# A helical minibinder on the sheet of an ACT domain

A phenylalanine juts from a β-strand in the middle of this site on the target, an ACT domain-containing protein from Verrucomicrobiota. A 64-residue minibinder lays its second helix across the surrounding strands, flanked by its first and third.

Target sequence: MNTVKLAAVFGENKPGHLARLTAALADAKANIRWITIATSEKIGVIKILVDKHEPACHALREHGFTVSQLEVLAVDVPDRPGGLHAVAEVLSKHGINLENASGFVTSTHRRAVLLFETKDPETAAHVLKKSGLHLFSQEEILTI

Starting binder: METLRRKFAELLEMAKQEPQNFTPKFWNILQHAIKGAKDAGDKEKEALLREMYRVLKEEVKRNQ

Backbone model:
């Protein structure tokens, strides 16, 4: 698989919402590996990468959360000056538009990851791999 | 559902007074909500959220 699954949790932008969400995940024994929060006009979506995606989504729904699944690309970015630029050049050259993007770095393995949404993830994955870039699988992203 | 309808009314008023606050980010968030209701099989919630999307989008357009 060339894509990674995120849980996208819709909710109000109110104090306590994150605490309720994380408590539900703790009850499901799901470990959050990455989280981002997007808000606008008192609504929001919390996007999370968890080690147990399907059980986590189920648990969140059982606790009354509105949850969707996202498939995103996780690009292995060389963790050096110009590494992200190289990825950006490939995307630009092939007209791949990023709808949402986030990056993070693991200090343990000197790995930088670019997570992003795009309209046609299968085509984007093919282009990136053909350009010599490594894409993390669901299993691989959870080990870095 | 009553909480969501109240939020709809608040957002509708905001769309009339401050349409510039309804950025692409807002619509993306609302689309996640629609998909979440659909994925849960909650047809009533999905219908309301889709109506919210449609009505708010037109109201914002009307007031820009």
């Amino acid at each position: 698989m060339n894509t990674v699954k995120l849980a996208a949790v819709f909710g109000e932008n109110k104090p306590g919402h994150l605490a309720r969400l994380t408590a539900a995940l703790a009850d499901a024994k799901a470990n959050i590996r990455w989280i981002t929060i997007a808000t606008s006009e008192k609504i929001g979506v919390i996007k999370i990468l968890v080690d147990k995606h399907e059980p986590a989504c189920h648990a969140l729904r059982e606790h009354g959360f509105t949850v969707s699944q996202l498939e995103v690309l996780a690009v292995d970015v060389p963790d050096r000056p110009g590494g992200l630029h190289a990825v950006a050049e490939v995307l630009s050259k092939h007209g791949i538009n990023l709808e949402n993007a986030s990056g993070f770095v693991t200090s343990t393995h000197r790995r930088a990851v670019l997570l992003f949404e795009t309209k046609d993830p299968e085509t984007a994955a093919h282009v990136l791999k053909k350009s010599g870039l490594h894409l993390f699988s669901q299993e691989e992203i959870l080990t870095i | 559902m009553e909480t969501l309808r109240r939020k709809f009314a608040e957002l509708l008023e905001m769309a009339k007074q401050e349409p510039q606050n309804f950025t692409p980010k807002f619509w993306n968030i609302l689309q996640h909500a629609i998909k979440g209701a659909k994925d849960a099989g909650d047809k009533e919630k999905e219908a309301l959220l889709r109506e919210m999307y449609r009505v708010l989008k037109e109201e914002v357009k009307r007031n820009q």

All structures and effects described here are computed predictions, and none has been confirmed by experiment. Each round makes one binder mutation in the current lead, the best design so far, and the mutation is carried forward only where stated.

## Around the central helix

F26N replaces a helix 2 phenylalanine that rests against target S40, E41 and I43. The mutation is predicted to destabilize the complex. No reliable placement of the binder emerges, perhaps because a small amide cannot cover this turn of the target as the ring does.

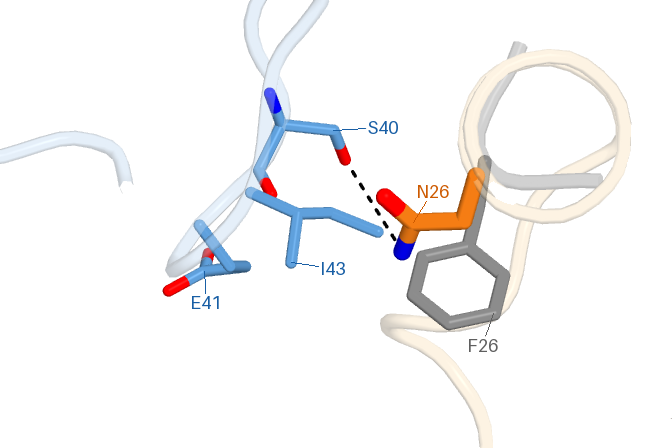
F26N beside target S40, E41 and I43, with the old side chain in gray, the new one in orange and target residues in blue. Here and below, any dashes link polar atoms that lie close in one sampled model; the text counts only contacts that most of the models share.

K7S shortens a helix 1 lysine that lies along target E12 and forms a salt bridge with it. Predicted affinity is lower, and the binding mode becomes uncertain. Serine gives up both the charge and the long hydrocarbon stem, and this round cannot separate the two losses.

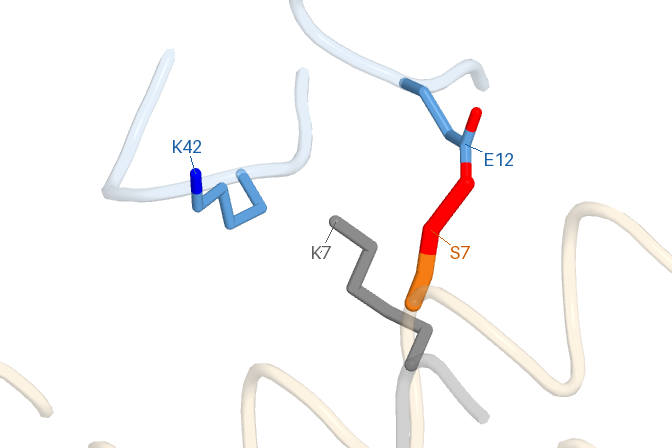
K7S with target E12 and K42.

G36T adds a side chain where helix 2 just grazes target T66, V67 and S68. It is predicted to be harmful, leaving no dependable docking arrangement. The helix probably passes too close to the strand to fit a branched residue.

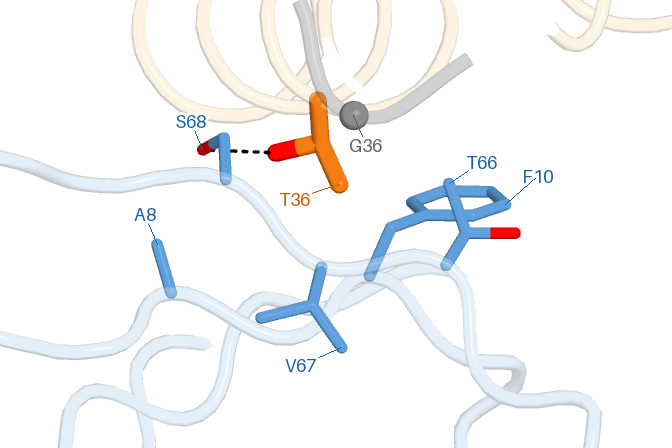
G36T near target F10, T66, V67 and S68.

L11Y puts an aromatic ring on helix 1, where the leucine only brushes target E41. Predicted affinity is about the same, so the current lead stays. The tyrosine hydrogen-bonds to the E41 backbone and binder M14 also meets E41, but binder K25 loses its contact with target A38 and its hydrogen bond to T39. The gains and losses may cancel.

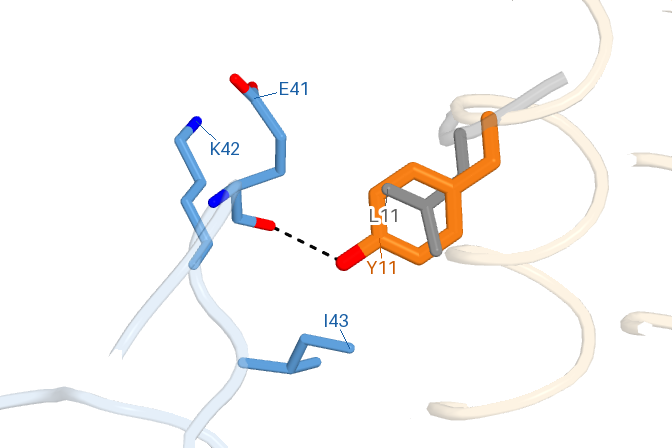
L11Y beside target E41, K42 and I43.

L30K introduces a charge at a helix 2 position in faint contact with target I43. This is predicted to destabilize the complex, and the binder cannot be placed with confidence. One plausible cost is taking a charged amine partly out of water into nonpolar surroundings.

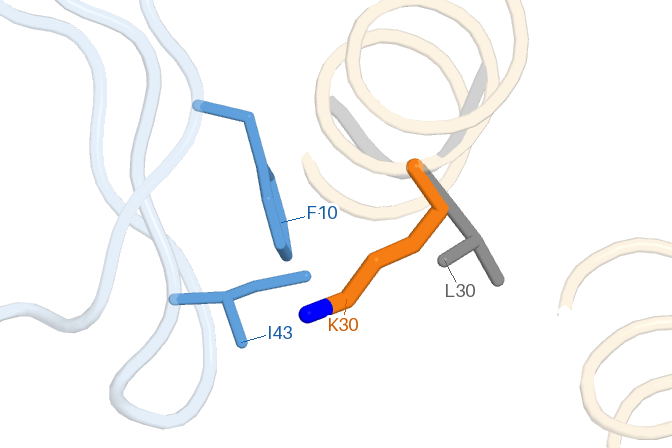
L30K laid onto the earlier design's pose, with target F10 and I43.

A33V enlarges the helix 2 alanine that sits against the target's central phenylalanine, F10. Predicted affinity is lower. There is no trustworthy structure to inspect, but valine's two extra methyl groups may crowd the ring and hold the helix off the sheet.

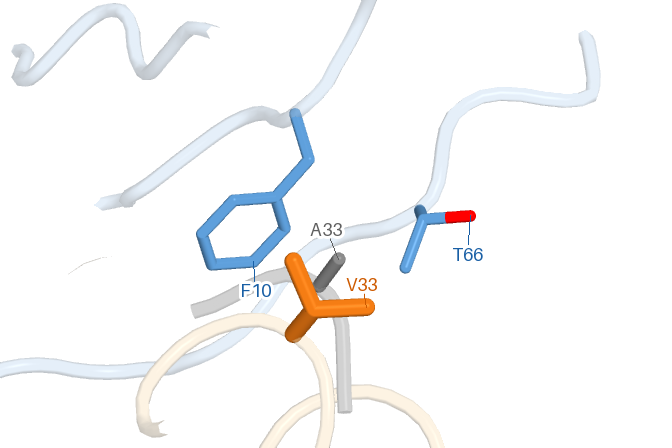
A33V with target F10 and T66.

## Along helix 2 and the sheet

D39E lengthens an acidic side chain at the end of helix 2, where the aspartate hardly reaches target R61, V67, S68 and Q69. The mutation is predicted to stabilize the complex and enters the current lead. The glutamate forms a salt bridge with R61, leans on S68 and hydrogen-bonds to the Q69 backbone. One more methylene apparently brings the same charge within range.

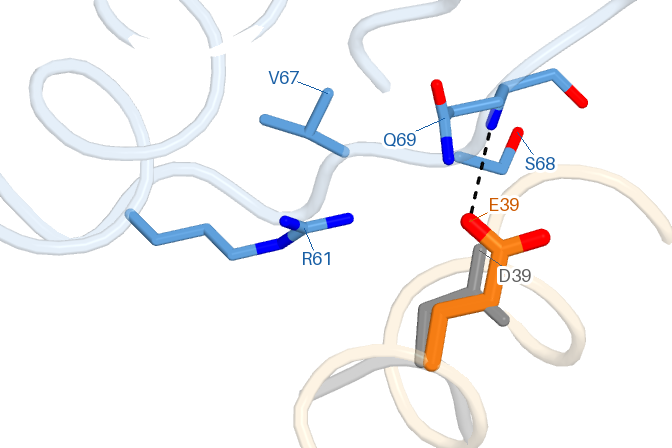
D39E among target R61, V67, S68 and Q69.

K25E reverses a charge near the start of helix 2. The lysine runs along target A38, T39 and S40 and hydrogen-bonds to the T39 backbone. The swap is predicted to be harmful. Only the A38 contact survives, probably because glutamate is shorter and cannot donate a hydrogen bond to a backbone carbonyl.

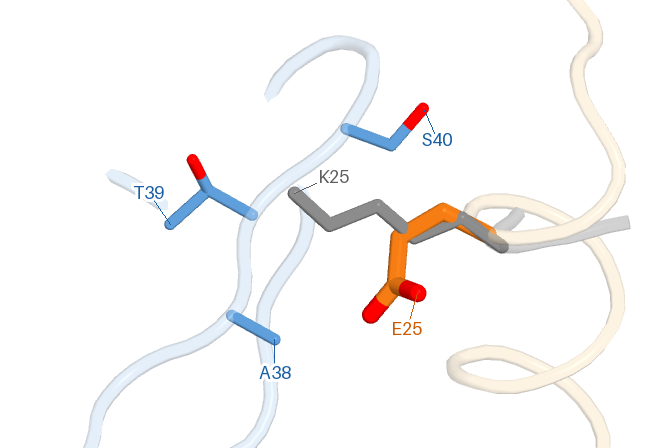
K25E alongside target A38, T39 and S40.

H32N replaces a helix 2 histidine nestled among target A8, V45, K47 and L70. Predicted affinity is much lower, with no well-defined binding mode. Asparagine can mimic some of histidine's hydrogen bonding, but likely offers too little surface for this largely nonpolar patch.

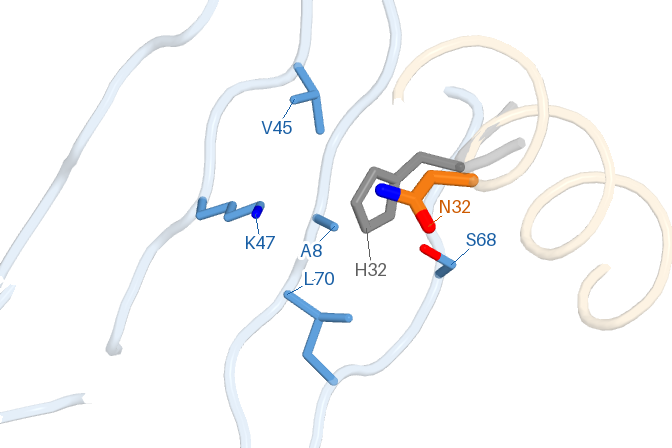
H32N laid onto the earlier design's pose, with target A8, V45, K47 and L70.

E39R exchanges the glutamate that engages target R61, S68 and Q69 for an arginine. It is predicted to destabilize the complex severely. The binder's position is unresolved, but the likely cause is that an attraction to R61 has become a repulsion.

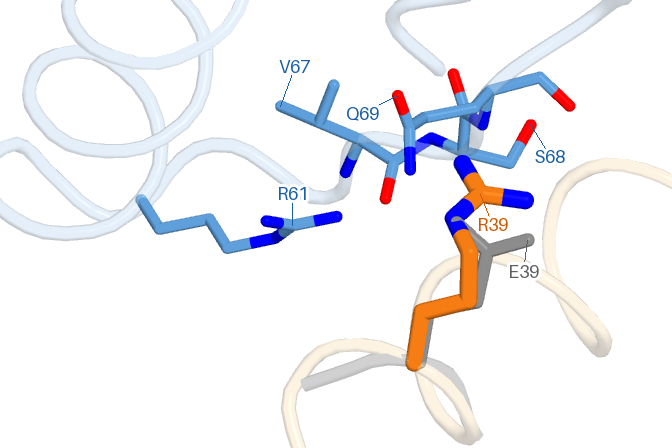
E39R laid onto the earlier design's pose, with target R61, S68 and Q69.

A33G removes the methyl group that touches target F10. Predicted affinity is higher, and the mutation joins D39E in the current lead. Glycine itself scarcely meets F10 and T66, but binder L30 and L49, the latter on helix 3, now close around F10. Binder I29 also gains target A38, while binder H32 loses target A8. Glycine usually costs helix stability, yet here the space seems to let larger neighbors settle onto the ring, consistent with the valine result.

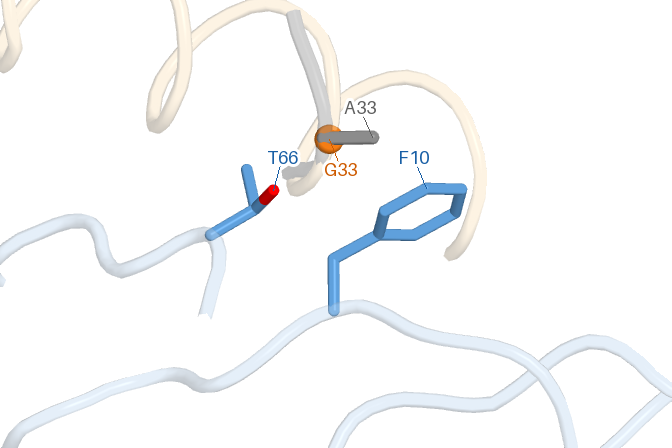
A33G with target F10 and T66.

I29S puts a small polar residue in the middle of helix 2, where isoleucine spans target F10, A38, T39, S40, I43 and G44. This is predicted to be very harmful. Serine retains only I43 and G44, and nearby the binder's K25 hydrogen bond and its F26 contact with target E41 disappear. New contacts from binder L11, M14 and H32 apparently cannot replace the hydrophobic center of the interface.

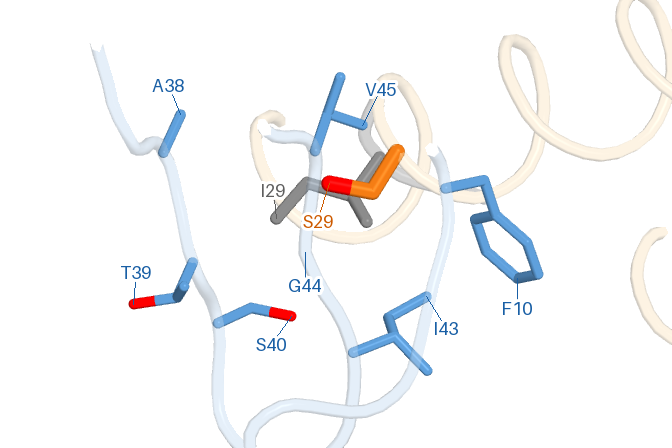
I29S amid target F10, A38, T39, S40, I43, G44 and V45.

## Helix 1 and the edges of the site

K7L trades the helix 1 lysine, with its salt bridge to target E12, for an uncharged side chain. The trade is predicted to be helpful, and the current lead becomes K7L+A33G+D39E. Leucine lies against target E12 and K42, while binder R6 takes over the salt bridge. Binder E10 also meets K42, although it comes near the like charge of E12. Taken with the serine result, this suggests that position 7 needs hydrocarbon bulk against the stems of these charged residues, and that a neighbor can supply the charge.

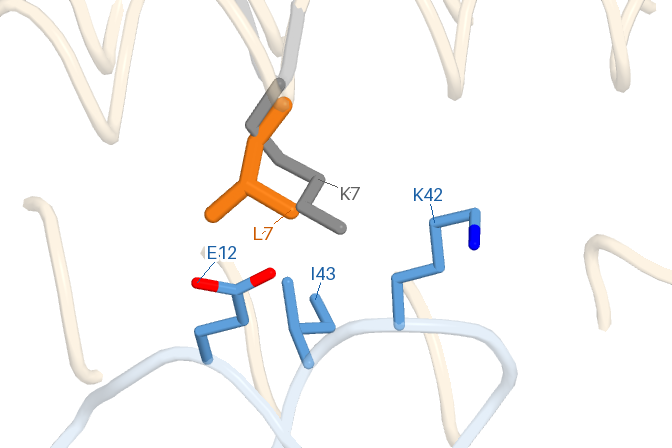
K7L beside target E12, K42 and I43.

L4F enlarges a helix 1 residue at the fringe of target F10. It is predicted to be harmless but no improvement, and is not kept. The new ring does contact F10, so the contacts alone do not explain the lack of gain.

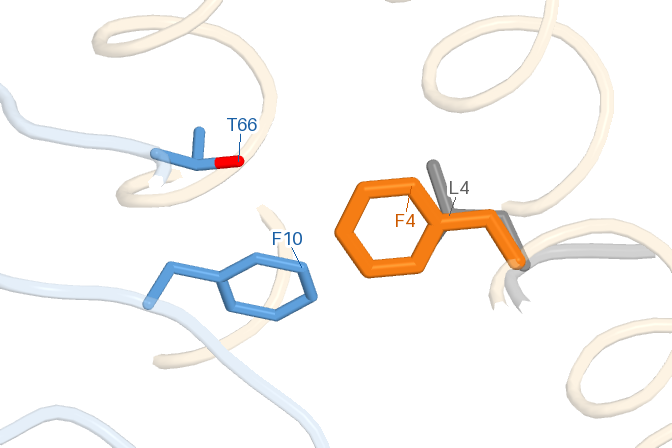
L4F with target F10 and T66.

Back on helix 2, H32Y changes the ring that now touches target V45, K47 and L70. Predicted affinity is essentially unchanged, and histidine stays. Tyrosine keeps those partners, adds target A8 and hydrogen-bonds to target K47 and E117. Given the asparagine result, a ring seems to be what matters, and the added hydrogen bonds may merely replace bonds to water.

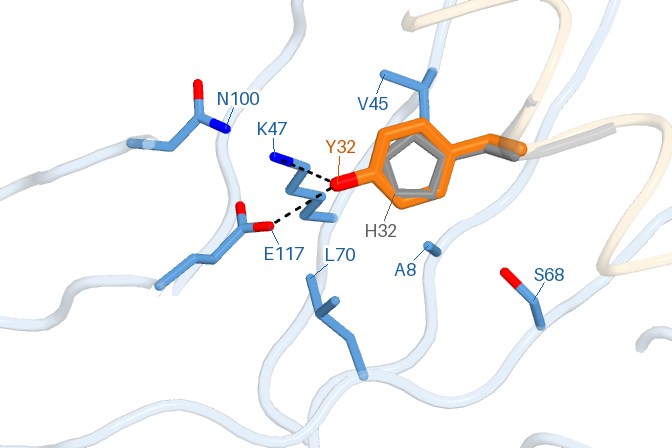
H32Y among target A8, V45, K47, L70 and E117.

L7H places a polar ring where the helix 1 leucine meets target E12 and K42. It is predicted to destabilize the complex strongly. Histidine touches both residues and even hydrogen-bonds to E12, but binder R6 loses its salt bridge. Two like-charge approaches also vanish, binder R6 to target K14 and binder E10 to target E12, without rescuing the design. Aliphatic contact plus a salt bridge, available with either lysine or leucine here, may be worth more than the new hydrogen bond.

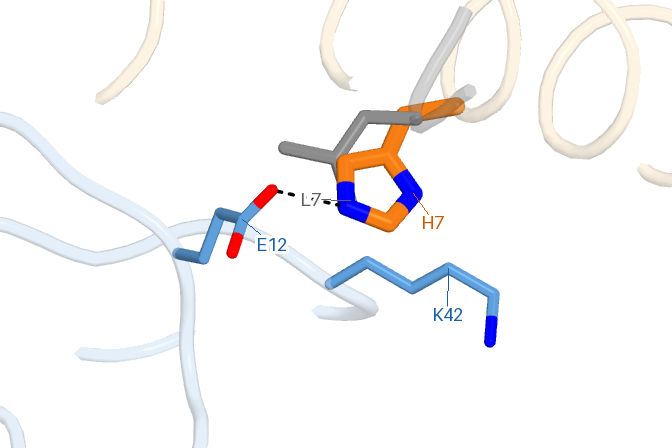
L7H with target E12 and K42.

## The binder's loop and the start of helix 2

N21K alters a residue in the loop before helix 2 that rests on target E41. The mutation is predicted to be harmless, with no benefit, and the current lead stands. Lysine keeps the contact without forming a salt bridge. Binder L11 gains target K42, while binder K25 and F26 lose target S40 and E41 respectively, plausibly an even exchange.

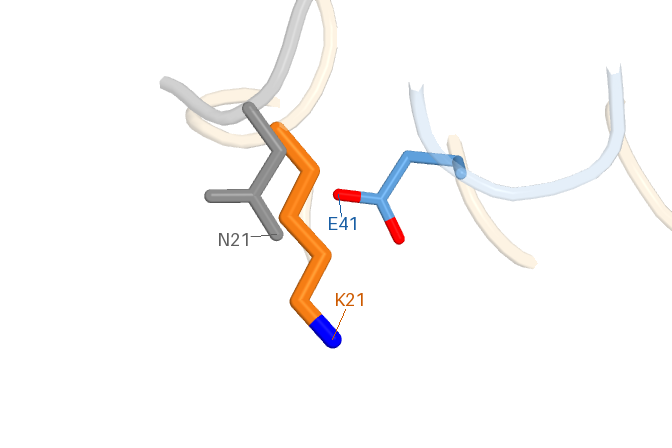
N21K beside target E41.

N28G strips the side chain from a helix 2 residue that only skims target N100. Predicted affinity stays about level, and the mutation is not retained. Glycine makes no lasting contact with the target, suggesting that the asparagine contributes little.

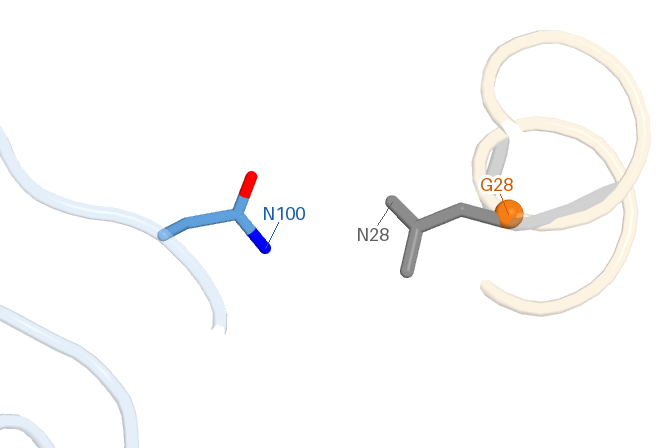
N28G near target N100.

## The interface as a whole

The best design of the series carries K7L+A33G+D39E, and its predicted affinity is much higher than that of the start, with a confidently modelled interface.

Final binder: METLRRLFAELLEMAKQEPQNFTPKFWNILQHGIKGAKEAGDKEKEALLREMYRVLKEEVKRNQ

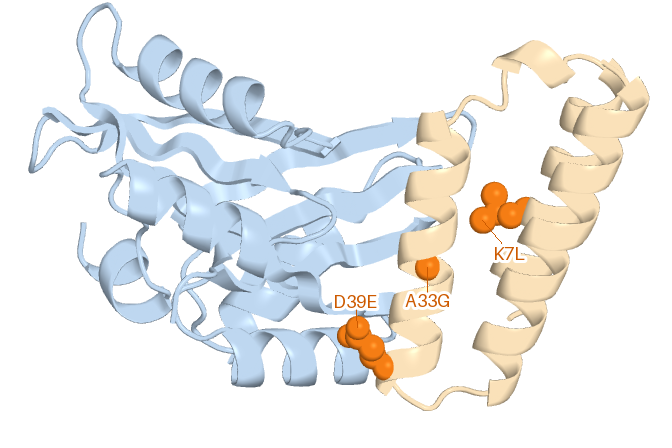
The final complex, with the target in pale blue, the binder in pale orange and the side chains that differ from the start as orange spheres.

The predictions favor a binder whose second helix lies close against the sheet around target F10. Binder I29 supplies the hydrophobic center, flanked by F26, a nonpolar L30 and a ring at position 32, either histidine or tyrosine. Glycine is favored at binder positions 33 and 36, where space appears tight.

Around that center, the predictions favor side chains with the reach and chemistry to meet a particular partner: binder K25 for the target T39 backbone, binder E39 for target R61, and binder L7 against target E12 and K42, with binder R6 providing the salt bridge. They disfavor small polar replacements at binder positions 26, 29 and 32, branched residues at 33 and 36, lysine at 30, reversed charges at 25 and 39, and serine or histidine at 7. The mutations tried at 4, 11, 21 and 28 make little predicted difference, even where they add a contact.